# Side-chain edits in a minibinder against actin-related protein 2/3 complex subunit 5A

The binder covered a largely helical surface of actin-related protein 2/3 complex subunit 5A from flowering plants (Mesangiospermae), where leucines and a tyrosine lay among charged side chains. All structures and binding effects described here were computed, not measured.

Target sequence: MAEFVEADNAEAIIARIETKSRKIESLLKQYKHVEALKTALEGSPPKTRDERCKSANWIVVHRALMAIKDIDGMLNALDVEYYDILMKYLYRGLSTGDRPTCDQCLKIHEKLTERAGLGCILRCLTDTINTV

Starting binder sequence: SKNLADTALRLMKRLAKAAGVESVKVEPKSGDEDFDYDAEVDFELSEEELSEGYWRVTVRLITDDGDIVDLIMEGYISEEVAEAFVEVFRKIQ

Backbone model:
Amino acid sequence: MAEFVEADNAEAIIARIETKSRKIESLLKQYKHVEALKTALEGSPPKTRDERCKSANWIVVHRALMAIKDIDGMLNALDVEYYDILMKYLYRGLSTGDRPTCDQCLKIHEKLTERAGLGCILRCLTDTINTV
Amino acid sequence: SKNLADTALRLMKRLAKAAGVESVKVEPKSGDEDFDYDAEVDFELSEEELSEGYWRVTVRLITDDGDIVDLIMEGYISEEVAEAFVEVFRKIQ
Repeated sequence: MAEFVEADNAEAIIARIETKSRKIESLLKQYKHVEALKTALEGSPPKTRDERCKSANWIVVHRALMAIKDIDGMLNALDVEYYDILMKYLYRGLSTGDRPTCDQCLKIHEKLTERAGLGCILRCLTDTINTV
Repeated sequence: SKNLADTALRLMKRLAKAAGVESVKVEPKSGDEDFDYDAEVDFELSEEELSEGYWRVTVRLITDDGDIVDLIMEGYISEEVAEAFVEVFRKIQ
């Protein structure tokens, strides 16, 4: 419905993603891995049809995902409203065919599904508007 | 083809557990006993209602060399769940 109204120019969206990326770099240097992932998921997915923006945001989310070591701790700290967003990015990661990315995404997927149930998977697959 | 054979098996097992299905059957469809899960594969995907409320989801892994294995889950799951599980594999392919 409002997706075209929210399709600001790609430069503005990318600039916000780059600001988020710098904050995530700082958090990762401080070993604040869960905060980095929370920051990556904030404002995600970008409200746009532009694939450049989606890919830019994926890069940022992927970097934070790969830093997670304590998956249960991360899920405890993450507000449940972000579970659907996280699940969408897990499927994007699985589609890359990159073995380290797939391994991490499968580990997170198992624990997220235990917490959120099949409903989370079903909502991800039926949402044609807020795609990653 | 992508290097997704091991990923597909692990994902199938996780989805089966989430749906309350006891196990994933692994059925070779070539004469090769030892399917190479490090190989690049393509997927052939299907879902089928075998009897009322009882569904089979099949992920067929096909290597460039023509080796084939079927990953199969069967159970009392809904049509929506069976279709969703097929879509999971379609999205990652």

The 93-residue binder met this surface mainly through two helices. Each candidate was compared with the parent sequence, meaning the best design up to that point. Target residues are identified as such, and all others belong to the binder.

## Leu88 and Trp92

With leucine in place of Val88 and tryptophan in place of Ile92, predicted binding was weaker. In the second helix, Val88 had rested against target Tyr91, and Ile92 against target Leu94 and Ser95. The candidate could not be placed reliably, perhaps because the larger side chains crowded this patch.

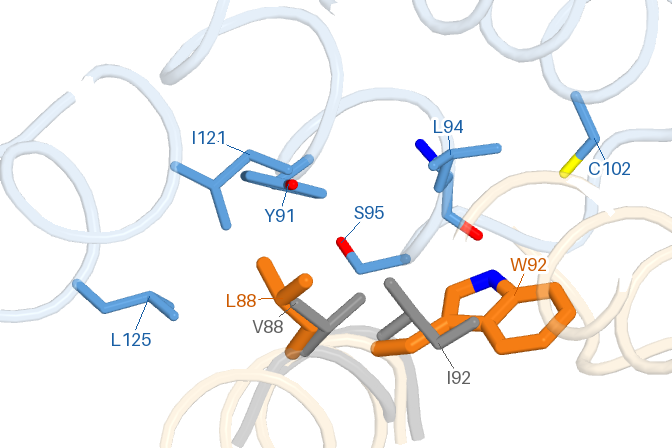
Leu88 and Trp92 overlaid on the parent pose near target Tyr91, Leu94 and Ser95, with old side chains gray, new ones orange and target residues blue. Each close-up shows one of several predicted models, with close polar atoms joined by dashes; the description keeps to bonds found in a majority of the models.

## Ala15 and Phe80

Alanine in place of Leu15, with phenylalanine in place of Glu80, was computed to be strongly unfavorable. Leu15 had only grazed target His109 and Ile121, and Glu80 target Leu122. No dependable arrangement emerged, and such marginal contacts did not explain the loss.

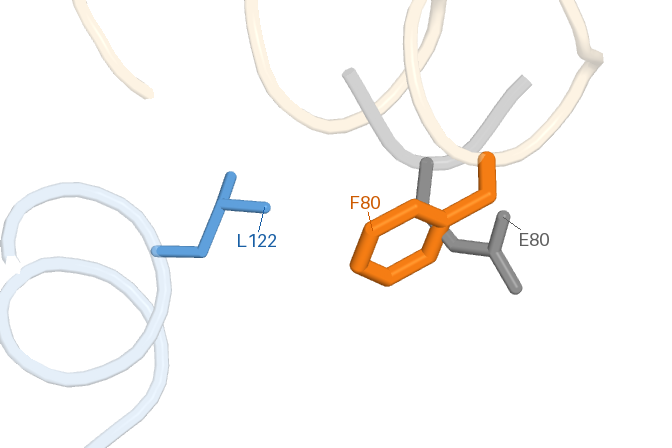
Phenylalanine in place of Glu80, with target Leu122.

## Tyr80 and Arg88

Tyrosine in place of Glu80 and arginine in place of Val88 made predicted binding much weaker. The candidate's position was uncertain, but arginine may have brought a poorly accommodated charge to where valine had met target Tyr91.

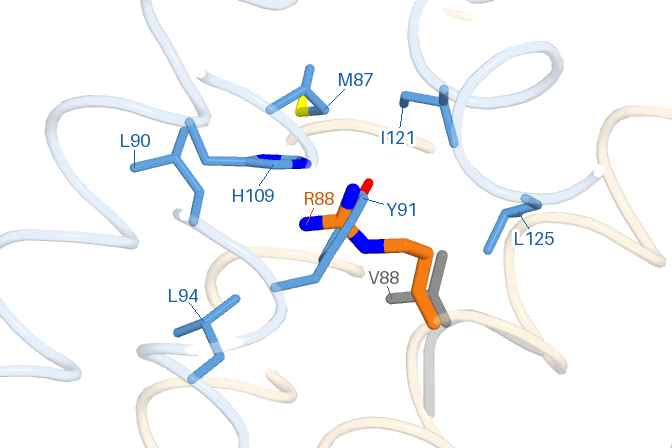
Arg88 overlaid on the parent pose near target Tyr91, Leu94 and Ile121.

## Asp7 and Tyr91

Predicted binding was weaker with aspartate in place of Thr7 and tyrosine in place of Lys91. Thr7, in the first helix, had contacted target Cys102 and Leu106, while Lys91 lay against target Leu125. The new contacts were unresolved, although a carboxylate plausibly suited threonine's nonpolar neighbors poorly.

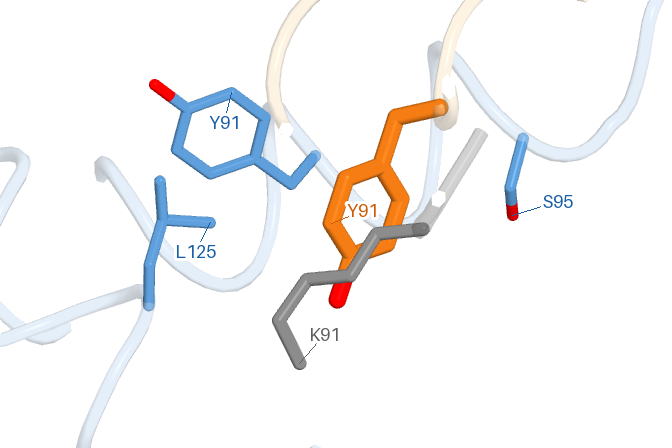
Tyrosine in place of Lys91, with target Tyr91 and Leu125.

## His17 and Arg92

Histidine in place of Lys17 and arginine in place of Ile92 were together computed to be very unfavorable. Lys17 had formed salt bridges with target Glu110 and Glu114, which a shorter, mostly neutral histidine would struggle to keep. Ile92's nonpolar contact with target Leu94 may also have suffered, though no trustworthy complex was obtained.

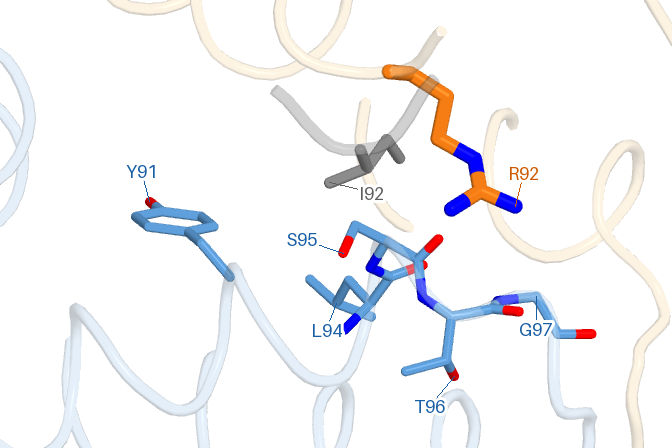
Arg92 overlaid on the parent pose near target Leu94 and Ser95.

## Trp7 and Val18

The candidate with tryptophan in place of Thr7 and valine in place of Ala18 had far weaker predicted binding. Its placement was unclear. The indole may have been too large beside target Cys102 and Leu106, or branched valine awkward in the helix where alanine had met target Leu118.

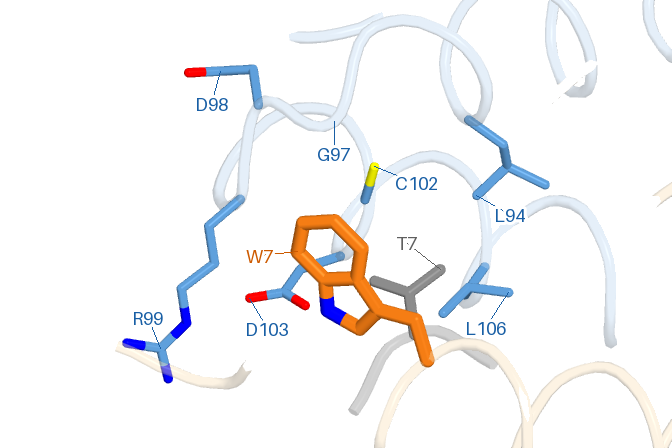
Tryptophan in place of Thr7, with target Leu94, Cys102 and Leu106.

## Lys15 and Gly18

Lysine in place of Leu15 and glycine in place of Ala18 weakened predicted binding greatly. No reliable geometry resulted. Glycine removed the methyl group that had touched target Leu118 and may have loosened the first helix, while lysine put a charge at a formerly nonpolar position.

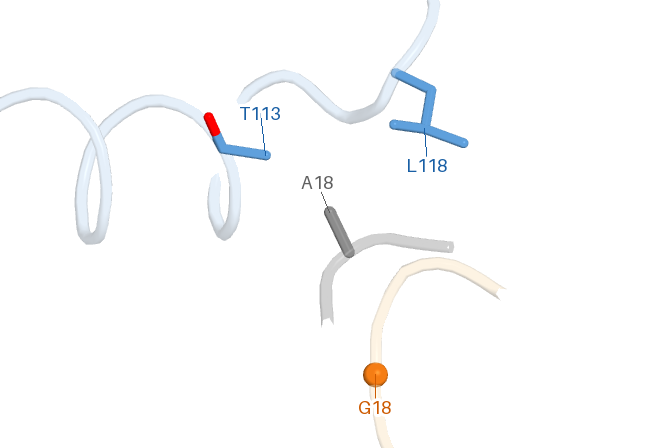
Gly18 overlaid on the parent pose near target Thr113 and Leu118.

## Glu3 and Met88

Glutamate in place of Asn3, paired with methionine in place of Val88, was computed to be highly unfavorable. Asn3, in a loop, had merely brushed target Gly97 and Arg99. Disturbed packing against target Tyr91 at position 88 was a possible cause, but the modelled complex was too uncertain to show it.

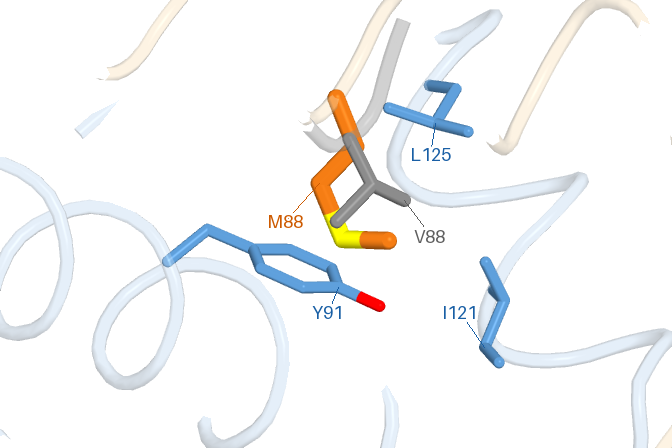
Met88 overlaid on the parent pose near target Tyr91, Ile121 and Leu125.

## Leu10 and Tyr11

Predicted binding became much weaker with leucine in place of Arg10 and tyrosine in place of Leu11. Both original residues had leaned on target Leu106, and Arg10 had formed a salt bridge with target Asp103. The new interface was undetermined, but leucine could not supply that charge pairing.

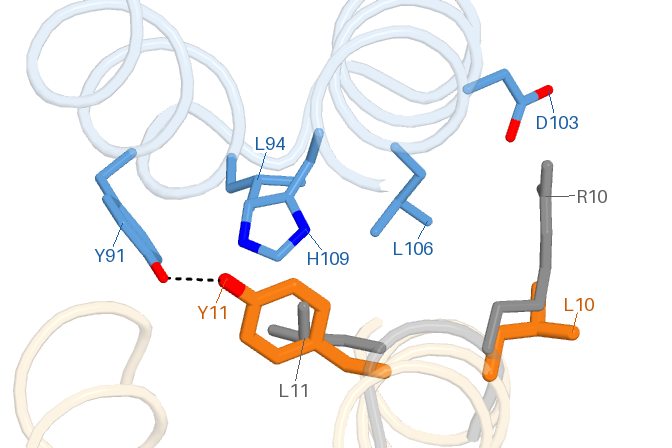
Leu10 and Tyr11, with target Asp103 and Leu106.

## Asn18 and Met88

With asparagine in place of Ala18 and methionine in place of Val88, predicted binding was far weaker. No convincing complex formed. Asparagine's polar amide may have suited target Leu118 poorly, and methionine may have been too long beside target Tyr91.

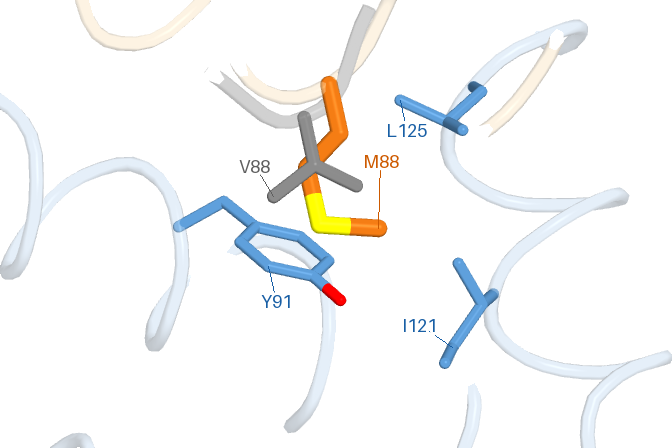
Methionine in place of Val88, with target Tyr91, Ile121 and Leu125.

## His10 and Gly18

Combining histidine in place of Arg10 with glycine in place of Ala18 was computed to be strongly unfavorable. The candidate lacked a dependable placement, and probably gave up both the salt bridge to target Asp103 and the contact with target Leu118.

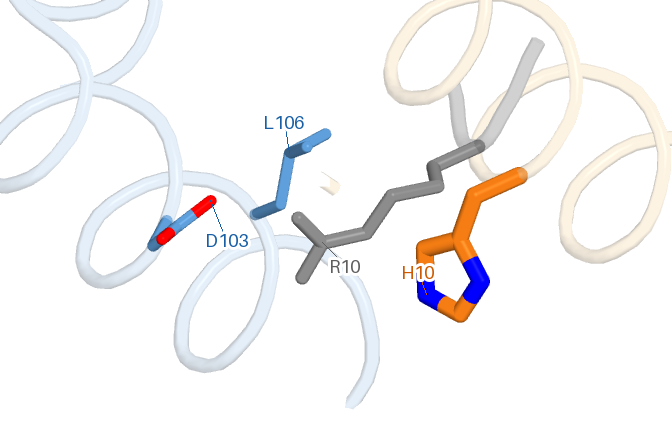
His10 overlaid on the parent pose near target Asp103 and Leu106.

## Ala45 and Met91

With alanine in place of Leu45 and methionine in place of Lys91, predicted binding was stronger. Position 45, on a strand, had no persistent target contact before or after. Met91 kept lysine's contact with target Leu125 and added target Tyr91, suggesting that a flexible, uncharged chain suited this hydrophobic pair, although the edits were not separated.

Elsewhere, Ser1 took over from Lys2 in hydrogen bonding to the backbone of target Ser95, and Leu4 settled against target Arg99. Both edits entered the parent sequence.

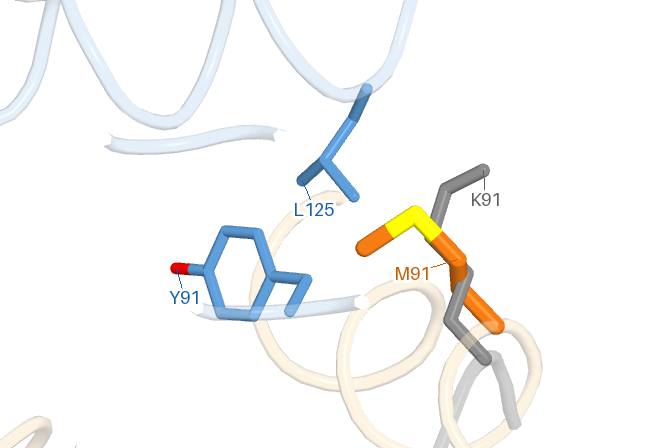
Methionine in place of Lys91, with target Tyr91 and Leu125.

## Tyr6 and Leu19

Tyrosine in place of Asp6 and leucine in place of Ala19 left predicted binding much weaker. In the updated parent sequence, Asp6 had formed a salt bridge with target Arg99, while Ala19 skimmed target Leu118. Losing the bridge may have mattered, but the new contacts could not be established.

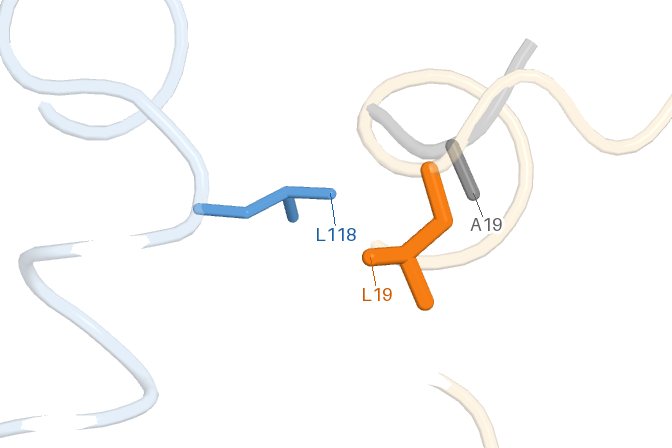
Leu19 overlaid on the parent pose near target Leu118.

## Val15 and Leu37

Valine in place of Leu15, with leucine in place of Tyr37, was computed to be very unfavorable. Val15 still grazed target His109 but no longer target Ile121, and loop position 37 lost its faint contact with target Arg99.

Although Thr7 gained contact with target Leu106, salt bridges from Asp6 to target Arg99 and from Lys17 to target Glu110 disappeared, as did Ile92's contact with target Tyr91. The replaced residues may therefore have supported the interface indirectly.

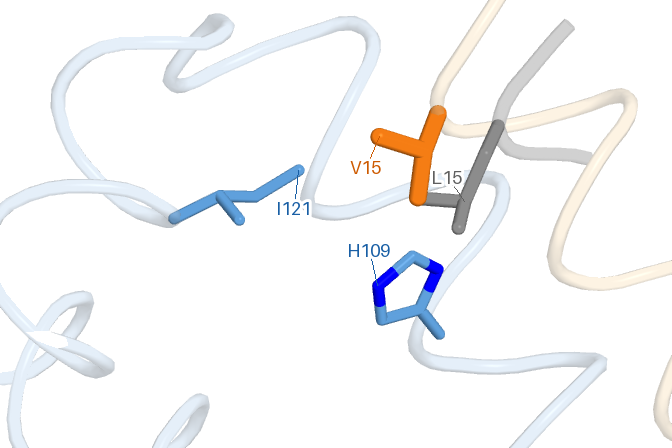
Valine in place of Leu15, with target His109 and Ile121.

## Leu18 and Asp52

Leucine in place of Ala18 and aspartate in place of Glu52 made predicted binding much stronger. Ala18 had scarcely reached target Thr113 and Leu118 in the parent sequence, whereas leucine nestled against both. Loop position 52 made no lasting target contact in either form, so better filling at position 18 was the likelier, though unisolated, explanation.

Arg14 gained hydrogen bonds to target Thr113 and the backbone of target Glu110, and Leu4 reached target Gly97. Meanwhile Thr7 left target Cys102, Leu11 left target Leu94, and Lys17 lost its bridge to target Glu110. Both edits were carried forward.

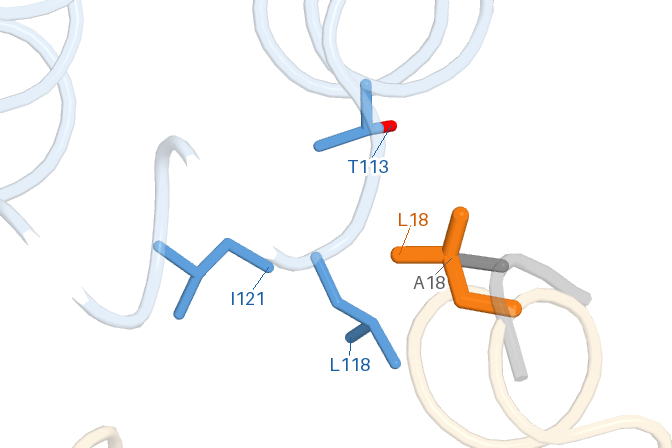
Leucine in place of Ala18, with target Thr113, Leu118 and Ile121.

## His14 and Thr88

Predicted binding was far weaker with histidine in place of Arg14 and threonine in place of Val88. His14 still lay against target Glu110 and hydrogen bonded to target Thr113, but lost the backbone bond. Thr88 retained target Tyr91 but not target Leu125, and Leu4 parted from target Gly97. Threonine resembles valine in shape, so its hydroxyl may have been costly among hydrophobic neighbors.

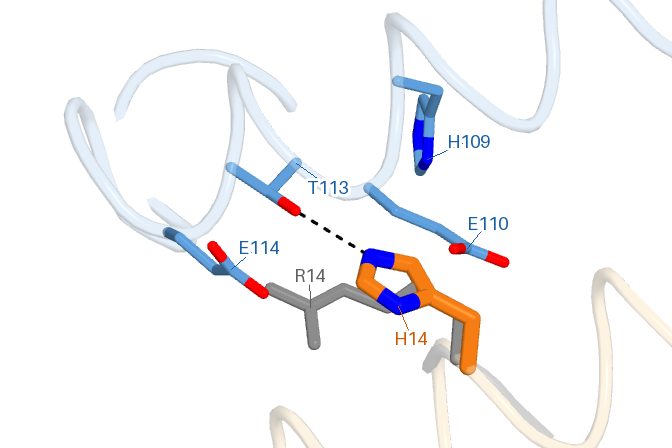
Histidine in place of Arg14, with target Glu110 and Thr113.

## His14 and Arg91

Histidine in place of Arg14 and arginine in place of Met91 left predicted binding essentially unchanged, and the parent sequence was retained. His14 lacked the backbone bond but contacted target His109, Glu110 and Thr113, hydrogen bonding to the last. Arg91 gave up target Tyr91 and Cys124, stayed against target Leu125 and hydrogen bonded to its backbone.

Because His14 was shared with the preceding candidate, this result pointed to Thr88 as the main liability there, unless Arg91 had offset a cost of histidine.

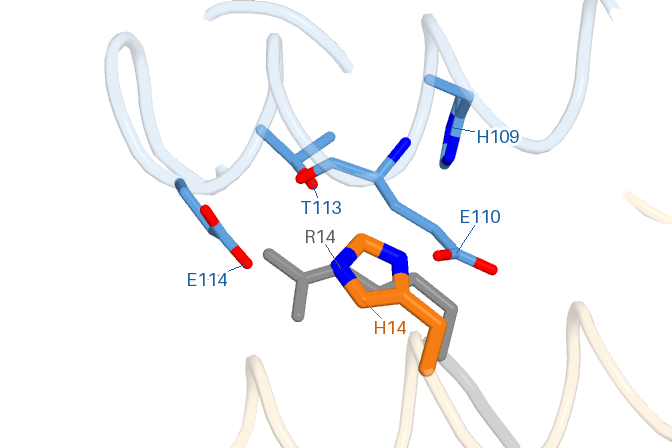
Histidine in place of Arg14, with target His109, Glu110 and Thr113.

## The resulting design and the target's preferences

The best design carried Leu18, Ala45, Asp52 and Met91. Its interface was modelled with confidence, and its predicted binding was much stronger than that of the starting design.

Final sequence: SKNLADTALRLMKRLAKLAGVESVKVEPKSGDEDFDYDAEVDFEASEEELSDGYWRVTVRLITDDGDIVDLIMEGYISEEVAEAFVEVFRMIQ

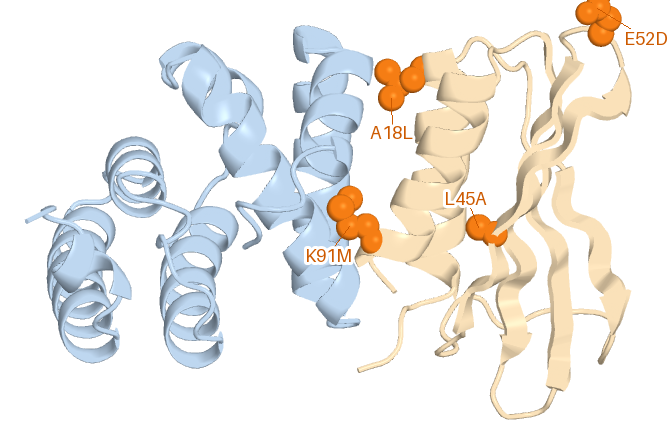
The final complex, with the target pale blue, the binder pale orange and side chains that differ from the start as orange spheres.

The predictions favored hydrophobic coverage of target Tyr91, Leu94, Leu118 and Leu125, supplied by Leu18, Phe85, Val88, Met91 and Ile92. Position 18 appeared to reward leucine's reach, position 91 a long flexible chain, and position 88 compact, nonpolar valine. Around them, the favored design paired Arg10 with target Asp103 and Asp38 with target Arg99, kept a small threonine at position 7, and offered target Thr113 a hydrogen bond from position 14.

Because edits came in pairs, individual penalties remained inferences. With that limit, the predictions argued against enlarging Val88 or making it polar, adding bulk or charge at positions 7 and 92, placing glycine, valine or asparagine at position 18, and replacing Arg10 or Leu15.